The target is a DUF3870 domain-containing protein from Synergistales.

Target sequence: MGENTVFLAAYARLPQDIAAYGLYKSVGVYAEVEVDTGVIIEADVSFYSQVSINMIRAILKGKNIVLDREVILKAFESRYWGGGRKAVITAVKRLFERYDEVMEQLERDPIPDLTDEYRL

Starting minibinder sequence: QSRSSRWYIYYKLLKEAAKYKDLEEGLKEVEELLKEAKDPDEKEVLEKAIEILKKIIEARKSQ

The predicted pose of the binder on its target:
């Protein structure tokens, strides 16, 4: 399952007025994507509220990182009203761009095929 | 053909399909490319892309 996946991370700056927790200047959004389908199979965020984490995961998991960009952004715009909302949406847009960047880089500098000896 | 080369091909096919609001139009375009493909490796990739697009389209119809 994980053999044809990539890990992506993207970040956006948090507003100073929500720095009440004091630990972070940015929010990170993370995804594991199955490359041959574009499906987001895991997602995460650098918040510590489990409710916030669960909502962000629920919107992203199962979506297609190429085909569902508008659907994902609309879901955040309608459903996510927590602190750092603008930063989360910005980070999600950057996650889409990160996938584009990774795929273009792999075209320019392909990874050789792996054998069973190099698997987990 | 390397794994990452196949990954890029799948990505480009999805990007092309994303240009259409109707995924079925994107599927038709990929099917036309398959008809014109002469390289067996290109044919294999296009057939996989068609399979993937059909699964996505069918899953969305059942929701």
């Amino acid at each position: 399952m994980g053999e044809n996946t990539v890990f992506l991370a993207a970040y956006a700056r948090l507003p100073q007025d929500i720095a009440a927790y004091g630990l972070y200047k940015s929010v990170g959004v993370y995804a594991e994507v199955e490359v041959d389908t574009g499906v987001i199979i895991e997602a995460d965020v650098s918040f510590y509220s489990q409710v916030s984490i669960n909502m962000i995961r629920a919107i992203l998991k199962g979506k297609n990182i190429v085909l569902d960009r508008e659907v994902i952004l609309k879901a955040f715009e309608s459903r996510y009203w927590g602190g750092g909302r603008k930063a989360v949406i910005t980070a999600v847009k950057r996650l889409f761009e990160r996938y584009d960047e990774v795929m273009e880089q792999l075209e320019r500098d392909p990874i050789p095929d792996l054998t069973d000896e190099y698997r987990l | 053909q390397s794994r990452s080369s196949r990954w890029y091909i799948y990505y480009k096919l999805l990007k092309e399909a994303a240009k259409y609001k109707d995924l079925e139009e994107g599927l038709k375009e990929v099917e036309e490319l398959l008809k014109e493909a002469k390289d067996p490796d290109e044919k294999e990739v296009l057939e996989k892309a068609i399979e993937i697009l059909k699964k996505i389209i069918e899953a969305r119809k059942s929701q």

All structures and binding outcomes described here come from computation, not from experiment.

The first mutant carries A59R, in helix 3 of the binder, where Ala59 makes no consistent contact with the target. Predicted affinity is essentially unchanged, so the starting design remains the reference, the best design so far and the one on which each change is made. Arg59 forms a salt bridge with target Asp68 and a hydrogen bond to the backbone of target Gly62. Neighboring binder residues gain contacts with target Asn64 and Leu67, while binder Trp7 loses target Val6. The gains may be offset by the cost of ordering a flexible, well-hydrated side chain.

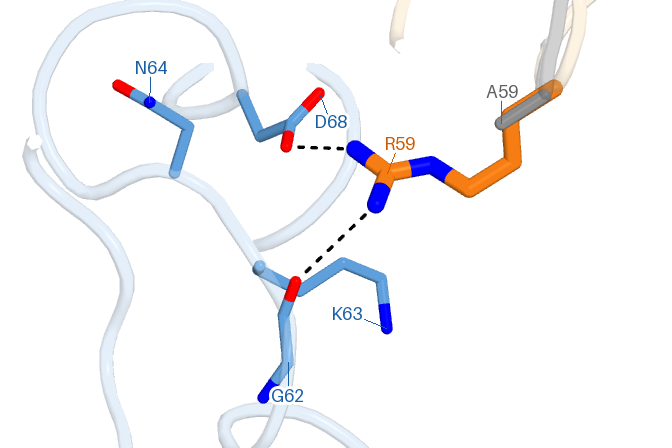
A59R near target Gly62, Lys63, Asn64 and Asp68, with the old binder laid onto the new pose, the old side chain gray, the new one orange and target residues blue. Here and below, any dashes link polar atoms that lie close in one sampled model; the text follows the consensus of the predictions, so the two can differ.

I56T changes a helix 3 isoleucine that rests against target Leu67. Predicted affinity increases greatly, and this mutant becomes the reference, carrying Thr56 forward. The threonine still touches Leu67. Elsewhere, binder Leu53 joins it there, binder Trp7 trades target Val6 for Asp36, and binder Tyr8 gains a hydrogen bond to target Glu104. A smaller, more polar side chain may let both helices settle better against the target.

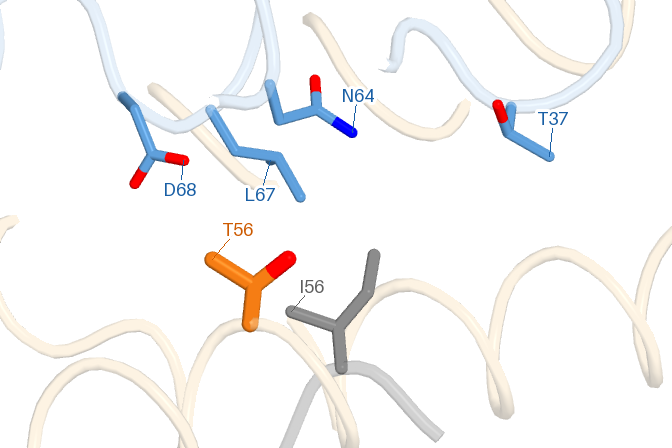
I56T with target Thr37, Asn64, Leu67 and Asp68.

K15G removes a helix 1 side chain that lies against target Val66 and forms a salt bridge with Asp100, although it is also near the positive charge of target Arg69. The change is expected to reduce affinity sharply. The mutant cannot be placed reliably on the target. Losing the salt bridge and packing probably outweighs any relief from repulsion, and glycine may also loosen the helix.

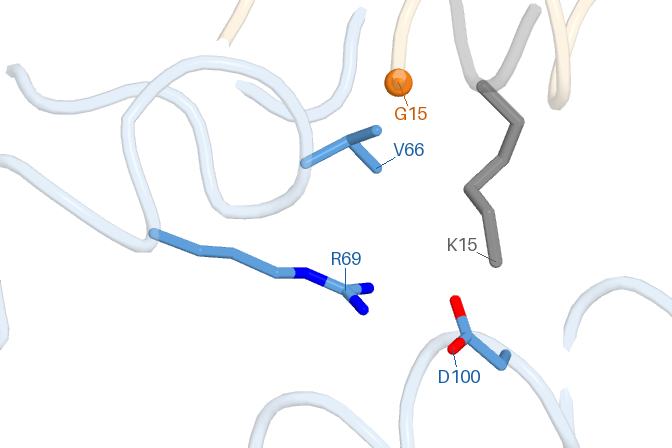
K15G beside target Val66, Arg69 and Asp100.

In helix 3, R60Y replaces an arginine that pairs with target Asp68 and donates a hydrogen bond to the backbone of target Leu67. Predicted affinity decreases. Tyr60 hydrogen-bonds to both partners and reaches target Val71, but binder Leu23 and Lys48 lose their packing against target Leu67 and Asp36, respectively. A neutral hydroxyl seems to be only a partial substitute for a positive charge beside the aspartate.

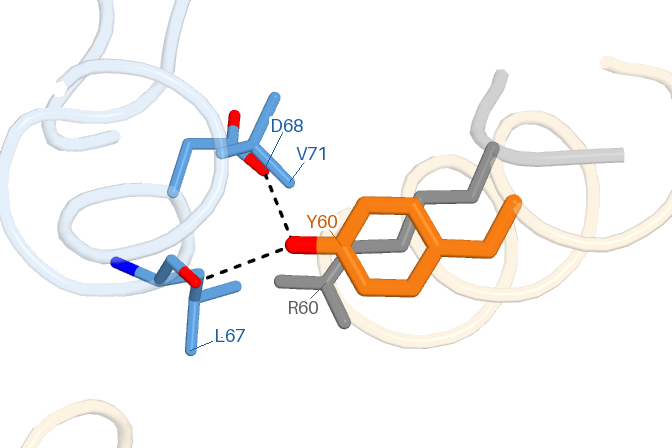
R60Y with target Leu67, Asp68 and Val71.

Y11E alters helix 1, where Tyr11 sits among target Val66, Tyr99, Asp100 and Met103 and hydrogen-bonds to Asp100. Predicted affinity decreases steeply, and no dependable binding arrangement emerges. Glutamate likely fails to cover the nonpolar surface under the ring, and it would bring a negative charge close to the target's aspartate.

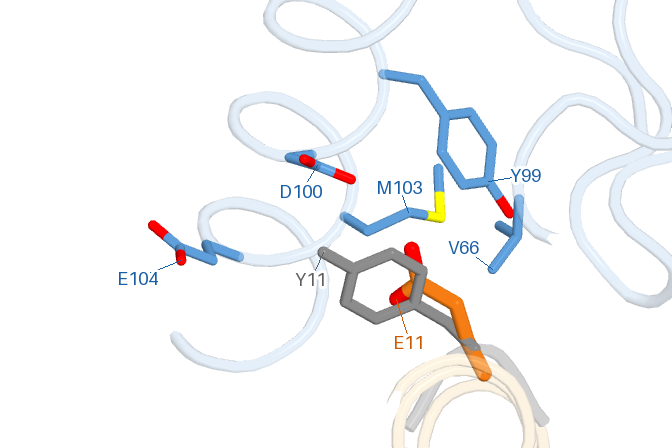
Y11E among target Val66, Tyr99, Asp100, Met103 and Glu104.

One helical turn away, Y8L replaces a tyrosine that lies across target Met103, Glu104 and Glu107, with a hydrogen bond to Glu104. This is expected to reduce affinity substantially. Leu8 touches target Met103, Leu106 and Glu107 but not Glu104. Binder Lys12 gains a salt bridge to target Glu107, while binder Ser4 loses its hold on target Leu106 and Ile111. Leucine lacks the reach and hydroxyl of tyrosine, and its different fit may shift the start of helix 1.

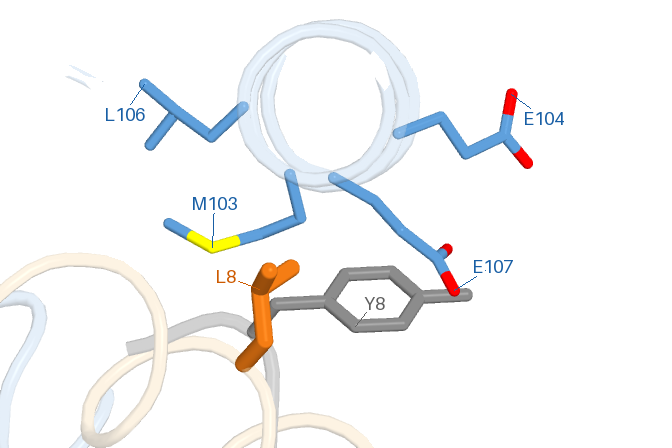
Y8L alongside target Met103, Glu104, Leu106 and Glu107.

K12F puts an aromatic ring in place of a helix 1 lysine that only grazes target Glu104. Predicted affinity decreases by a wide margin. Phe12 finds no lasting partner, binder Arg3 loses its hydrogen bond to target Asn4, and binder Ser4 loses its contact with target Leu106 and its bond to the Ile111 backbone. The local contacts do not explain so large an effect, though lysine may complement this acidic stretch of the target from a distance.

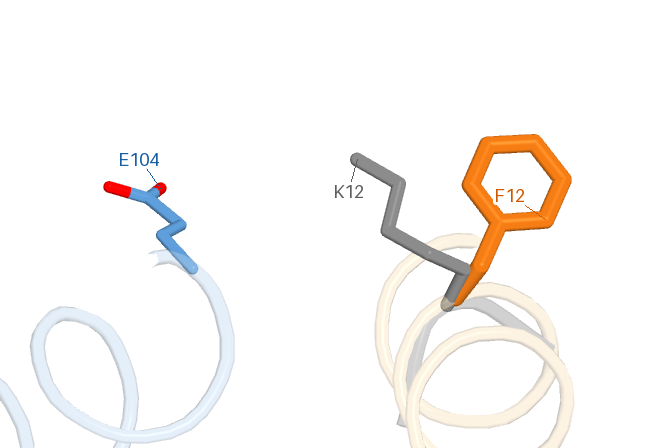
K12F near target Glu104.

K48E reverses the charge of a helix 3 lysine that leans on target Asp36 and forms a salt bridge with it. The change is expected to reduce affinity. Glu48 has no persistent contact with the target, which fits the replacement of an attractive ion pair by carboxylates that repel each other.

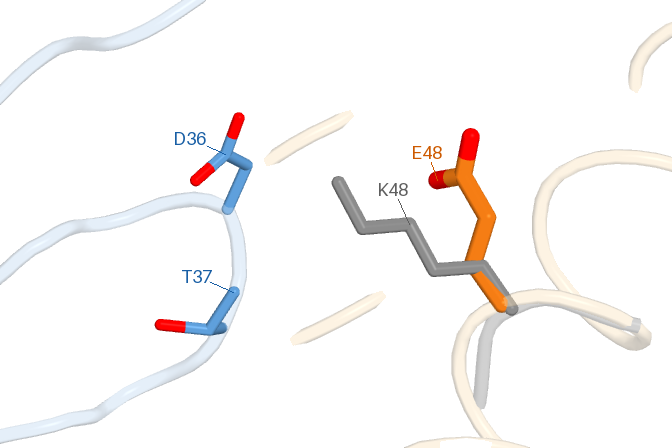
K48E with target Asp36 and Thr37.

Binder Ala18, in helix 1, sets its methyl group against target Leu67, and A18E exchanges it for glutamate. Predicted affinity decreases markedly, with the binder's position left uncertain. A longer, charged side chain probably has too little room here and would have to shed water to lie against the leucine.

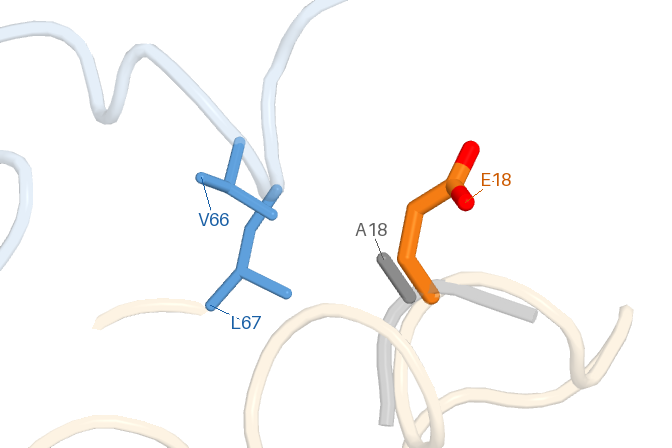
A18E beside target Val66 and Leu67.

Y11R returns to the binder tyrosine that contacts target Val66, Tyr99 and Met103 and hydrogen-bonds to Asp100. A large decrease in predicted affinity follows, and the modelled complex is too uncertain to assign contacts. Arginine could in principle pair with the aspartate, yet both charges fare poorly at this position. That suggests the site depends on the shape and nonpolar face of the ring.

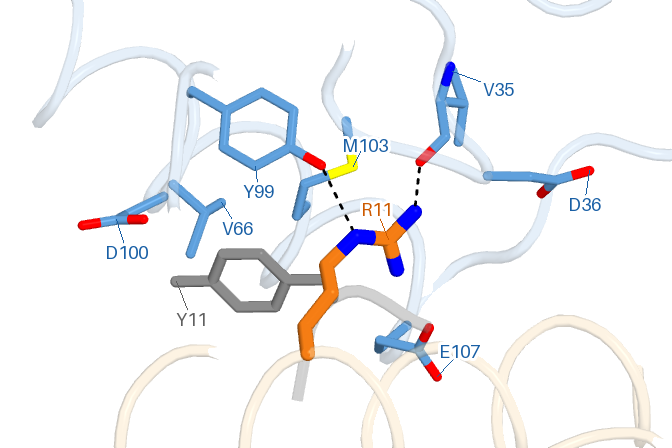
Y11R among target Val35, Asp36, Val66, Tyr99, Asp100, Met103 and Glu107.

I52L moves the branch point of a helix 3 side chain that touches target Thr37. Predicted affinity decreases. Leu52 keeps that contact, but binder Arg3 loses its hydrogen bond to target Asn4, and binder Leu23 and Lys48 no longer sit snugly against target Leu67 and Asp36. Since the volume is the same, isoleucine's shape may help position the surrounding helices.

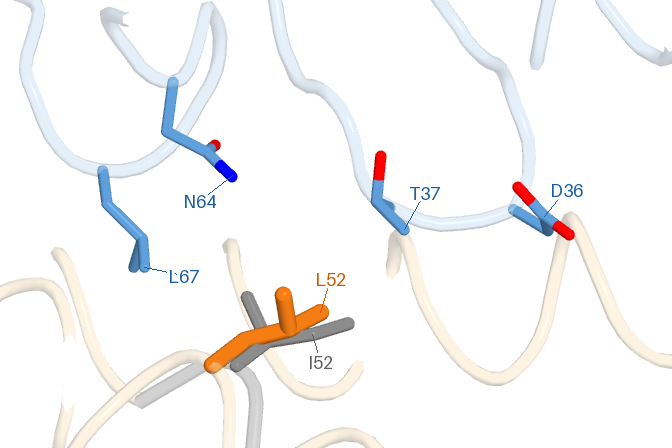
I52L with target Asp36, Thr37, Asn64 and Leu67.

K48L gives a nonpolar side chain to the binder position whose lysine both packs and pairs with target Asp36. This mutant is expected to have reduced affinity. Leu48 merely brushes the aspartate. With leucine and glutamate both falling short, the missing positive charge is a likelier common cause than repulsion alone.

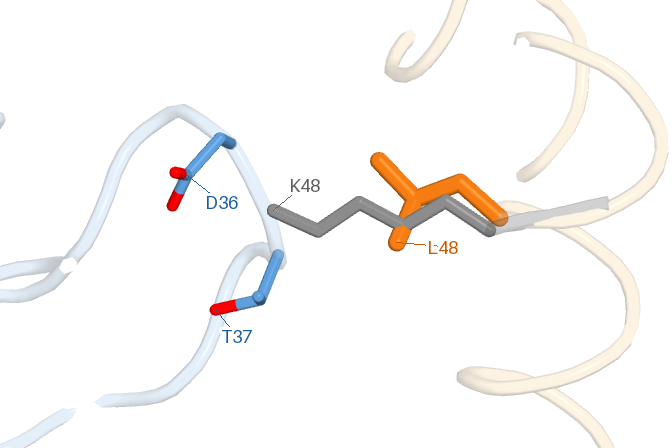
K48L near target Asp36 and Thr37.

In helix 1, L14I swaps in an isomer of the leucine that nestles against target Val66 and Leu67. Predicted affinity decreases strongly. Ile14 still touches both, and binder Tyr10 gains a hydrogen bond to the backbone of target Thr37, while binder Tyr8 loses its bond to target Glu104. These small shifts hardly account for the loss. Branching next to the backbone may fit the patch less well, and it is also less favorable in a helix.

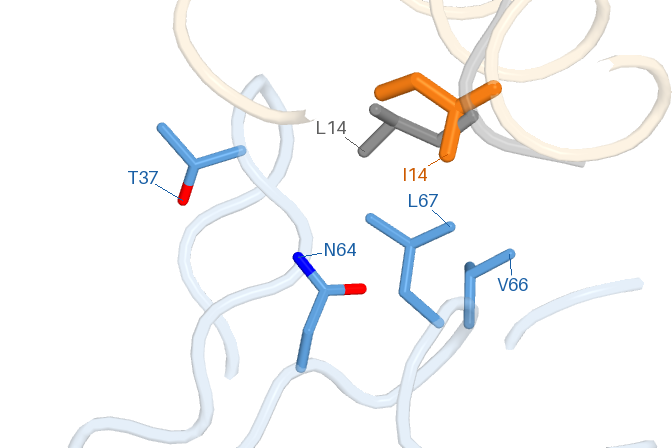
L14I with target Thr37, Asn64, Val66 and Leu67.

Y8D places aspartate where the binder's tyrosine spans target Met103, Glu104 and Glu107 and hydrogen-bonds to Glu104. It is expected to reduce affinity greatly, and it yields no trustworthy placement on the target. A short acidic side chain would leave the methionine uncovered and face the glutamates with a like charge. Together with Y8L, this points to a need for both a broad ring and a hydrogen-bond donor.

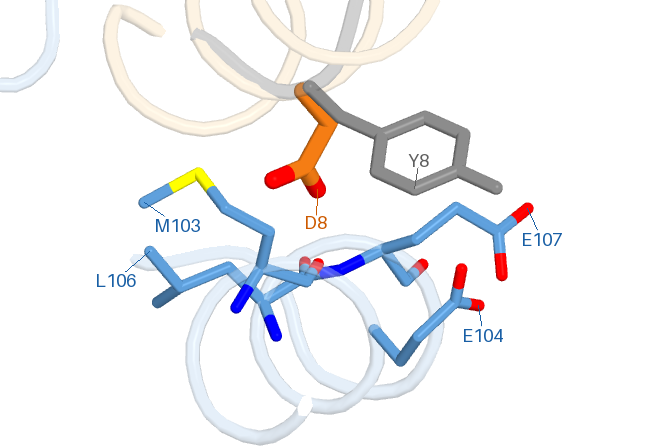
Y8D, laid onto the earlier design's pose, with target Met103, Glu104, Leu106 and Glu107.

L23M changes a helix 2 leucine that touches target Leu67. Predicted affinity decreases considerably. Met23 touches the same residue, so the contacts offer no explanation. Possibly the flexible, unbranched methionine supports this nonpolar cluster, or the binder's own core, less firmly.

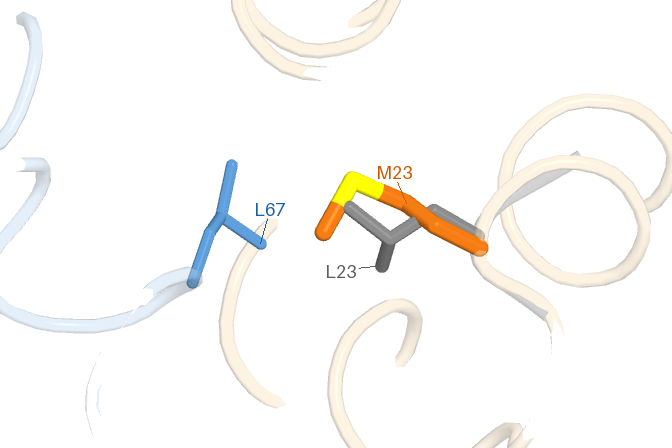
L23M beside target Leu67.

A18L enlarges the helix 1 alanine that faces target Leu67 while keeping it nonpolar. The change is expected to reduce affinity severely, and the binder no longer has a well-defined position. Because leucine and glutamate share this result despite their different chemistry, size is the likely limit: the helix seems to pass too close to the target for either.

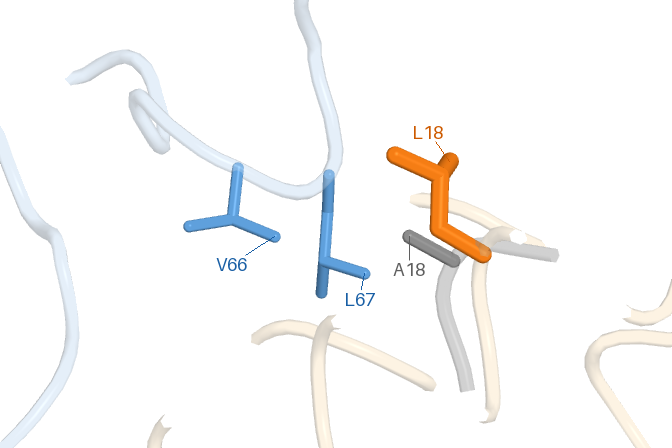
A18L with target Val66 and Leu67.

R60F puts phenylalanine in place of the helix 3 arginine that engages target Asp68 and the backbone of Leu67. Predicted affinity decreases sharply. Phe60 rests on target Val71 and makes neither polar interaction. Tyrosine, which kept hydrogen bonds to both partners, cost less, suggesting that these polar contacts matter more than extra packing on the valine.

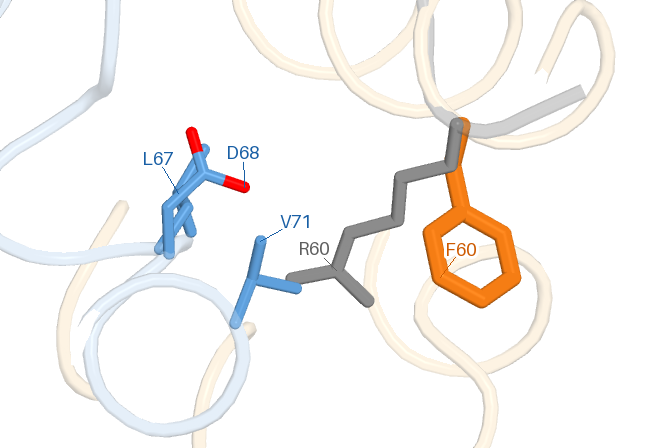
R60F near target Leu67, Asp68 and Val71.

L14V shortens the helix 1 leucine that covers target Val66 and Leu67. There is a large decrease in predicted affinity, and no reliable bound structure results. Valine branches next to the backbone, as isoleucine does, and has less reach. Both results suggest that this patch favors the particular shape of leucine.

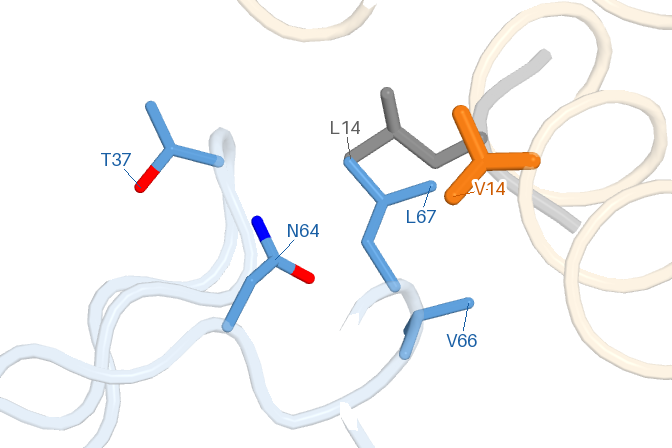
L14V alongside target Thr37, Asn64, Val66 and Leu67.

A59R is now made on the reference containing Thr56, in which binder Ala59 still has no stable target contact. The change is expected to enhance affinity, and the mutant becomes the reference. Arg59 again forms a salt bridge with target Asp68, but it now lies along target Lys63, despite their like charges, instead of bonding to Gly62. The same change was neutral alongside binder Ile56, so Thr56 may seat helix 3 in a way that makes the salt bridge worthwhile.

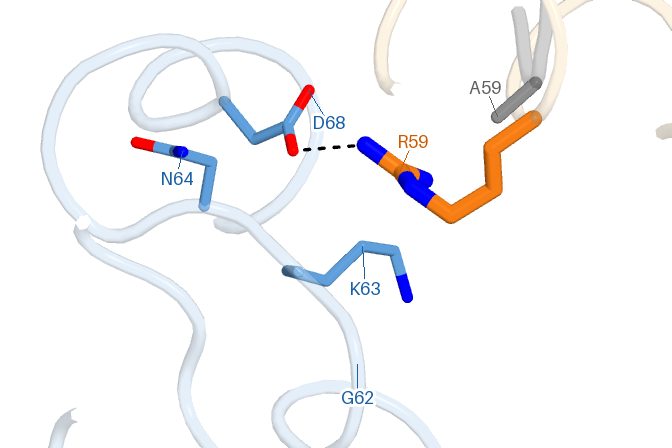
A59R with target Gly62, Lys63, Asn64 and Asp68.

The best design overall combines I56T and A59R. Its predicted affinity is far higher than that of the starting design, and its interface is modelled with confidence.

Final sequence: QSRSSRWYIYYKLLKEAAKYKDLEEGLKEVEELLKEAKDPDEKEVLEKAIEILKKTIERRKSQ

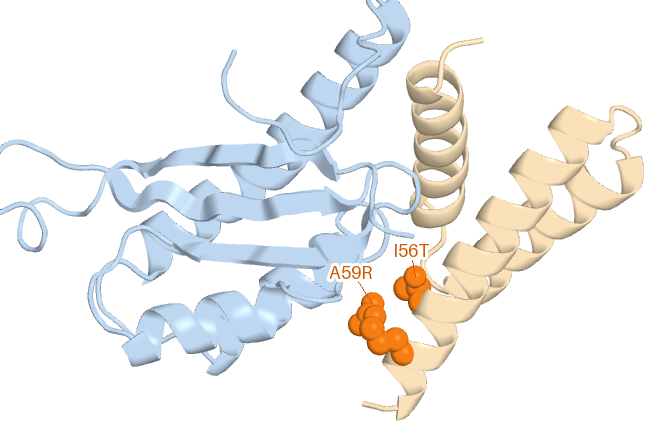
The whole final complex, with the target pale blue, the binder pale orange and the side chains that differ from the start as orange spheres.

The predictions favor a binder that fits closely around target Val66 and Leu67, using Leu14, Ala18, Leu23, Leu53 and Thr56. Shape appears to count for more here than hydrophobicity alone. Binder position 18 does best small, positions 14 and 23 prefer leucine to the similar residues tried, and position 56 prefers threonine to isoleucine. Nearby, binder Ile52 is favored over leucine against target Thr37. Along helix 1, the predictions favor tyrosines at positions 8 and 11, which cover target Met103 and hydrogen-bond to target Glu104 and Asp100, respectively. Binder Arg3, Ser4, Trp7 and Tyr10 also touch the target but, like Leu53, are untested.

Around this core, the predictions favor positive side chains opposite the target's aspartates: binder Lys15 at Asp100, Lys48 at Asp36, and Arg60 at Asp68, joined by Arg59 when Thr56 is present. Binder Lys12 is also preferred to phenylalanine despite its slight contact. They disfavor removing these charges, placing acidic residues at binder positions 8, 11, 18 or 48, replacing the tyrosines at 8 and 11, and adding bulk at 18.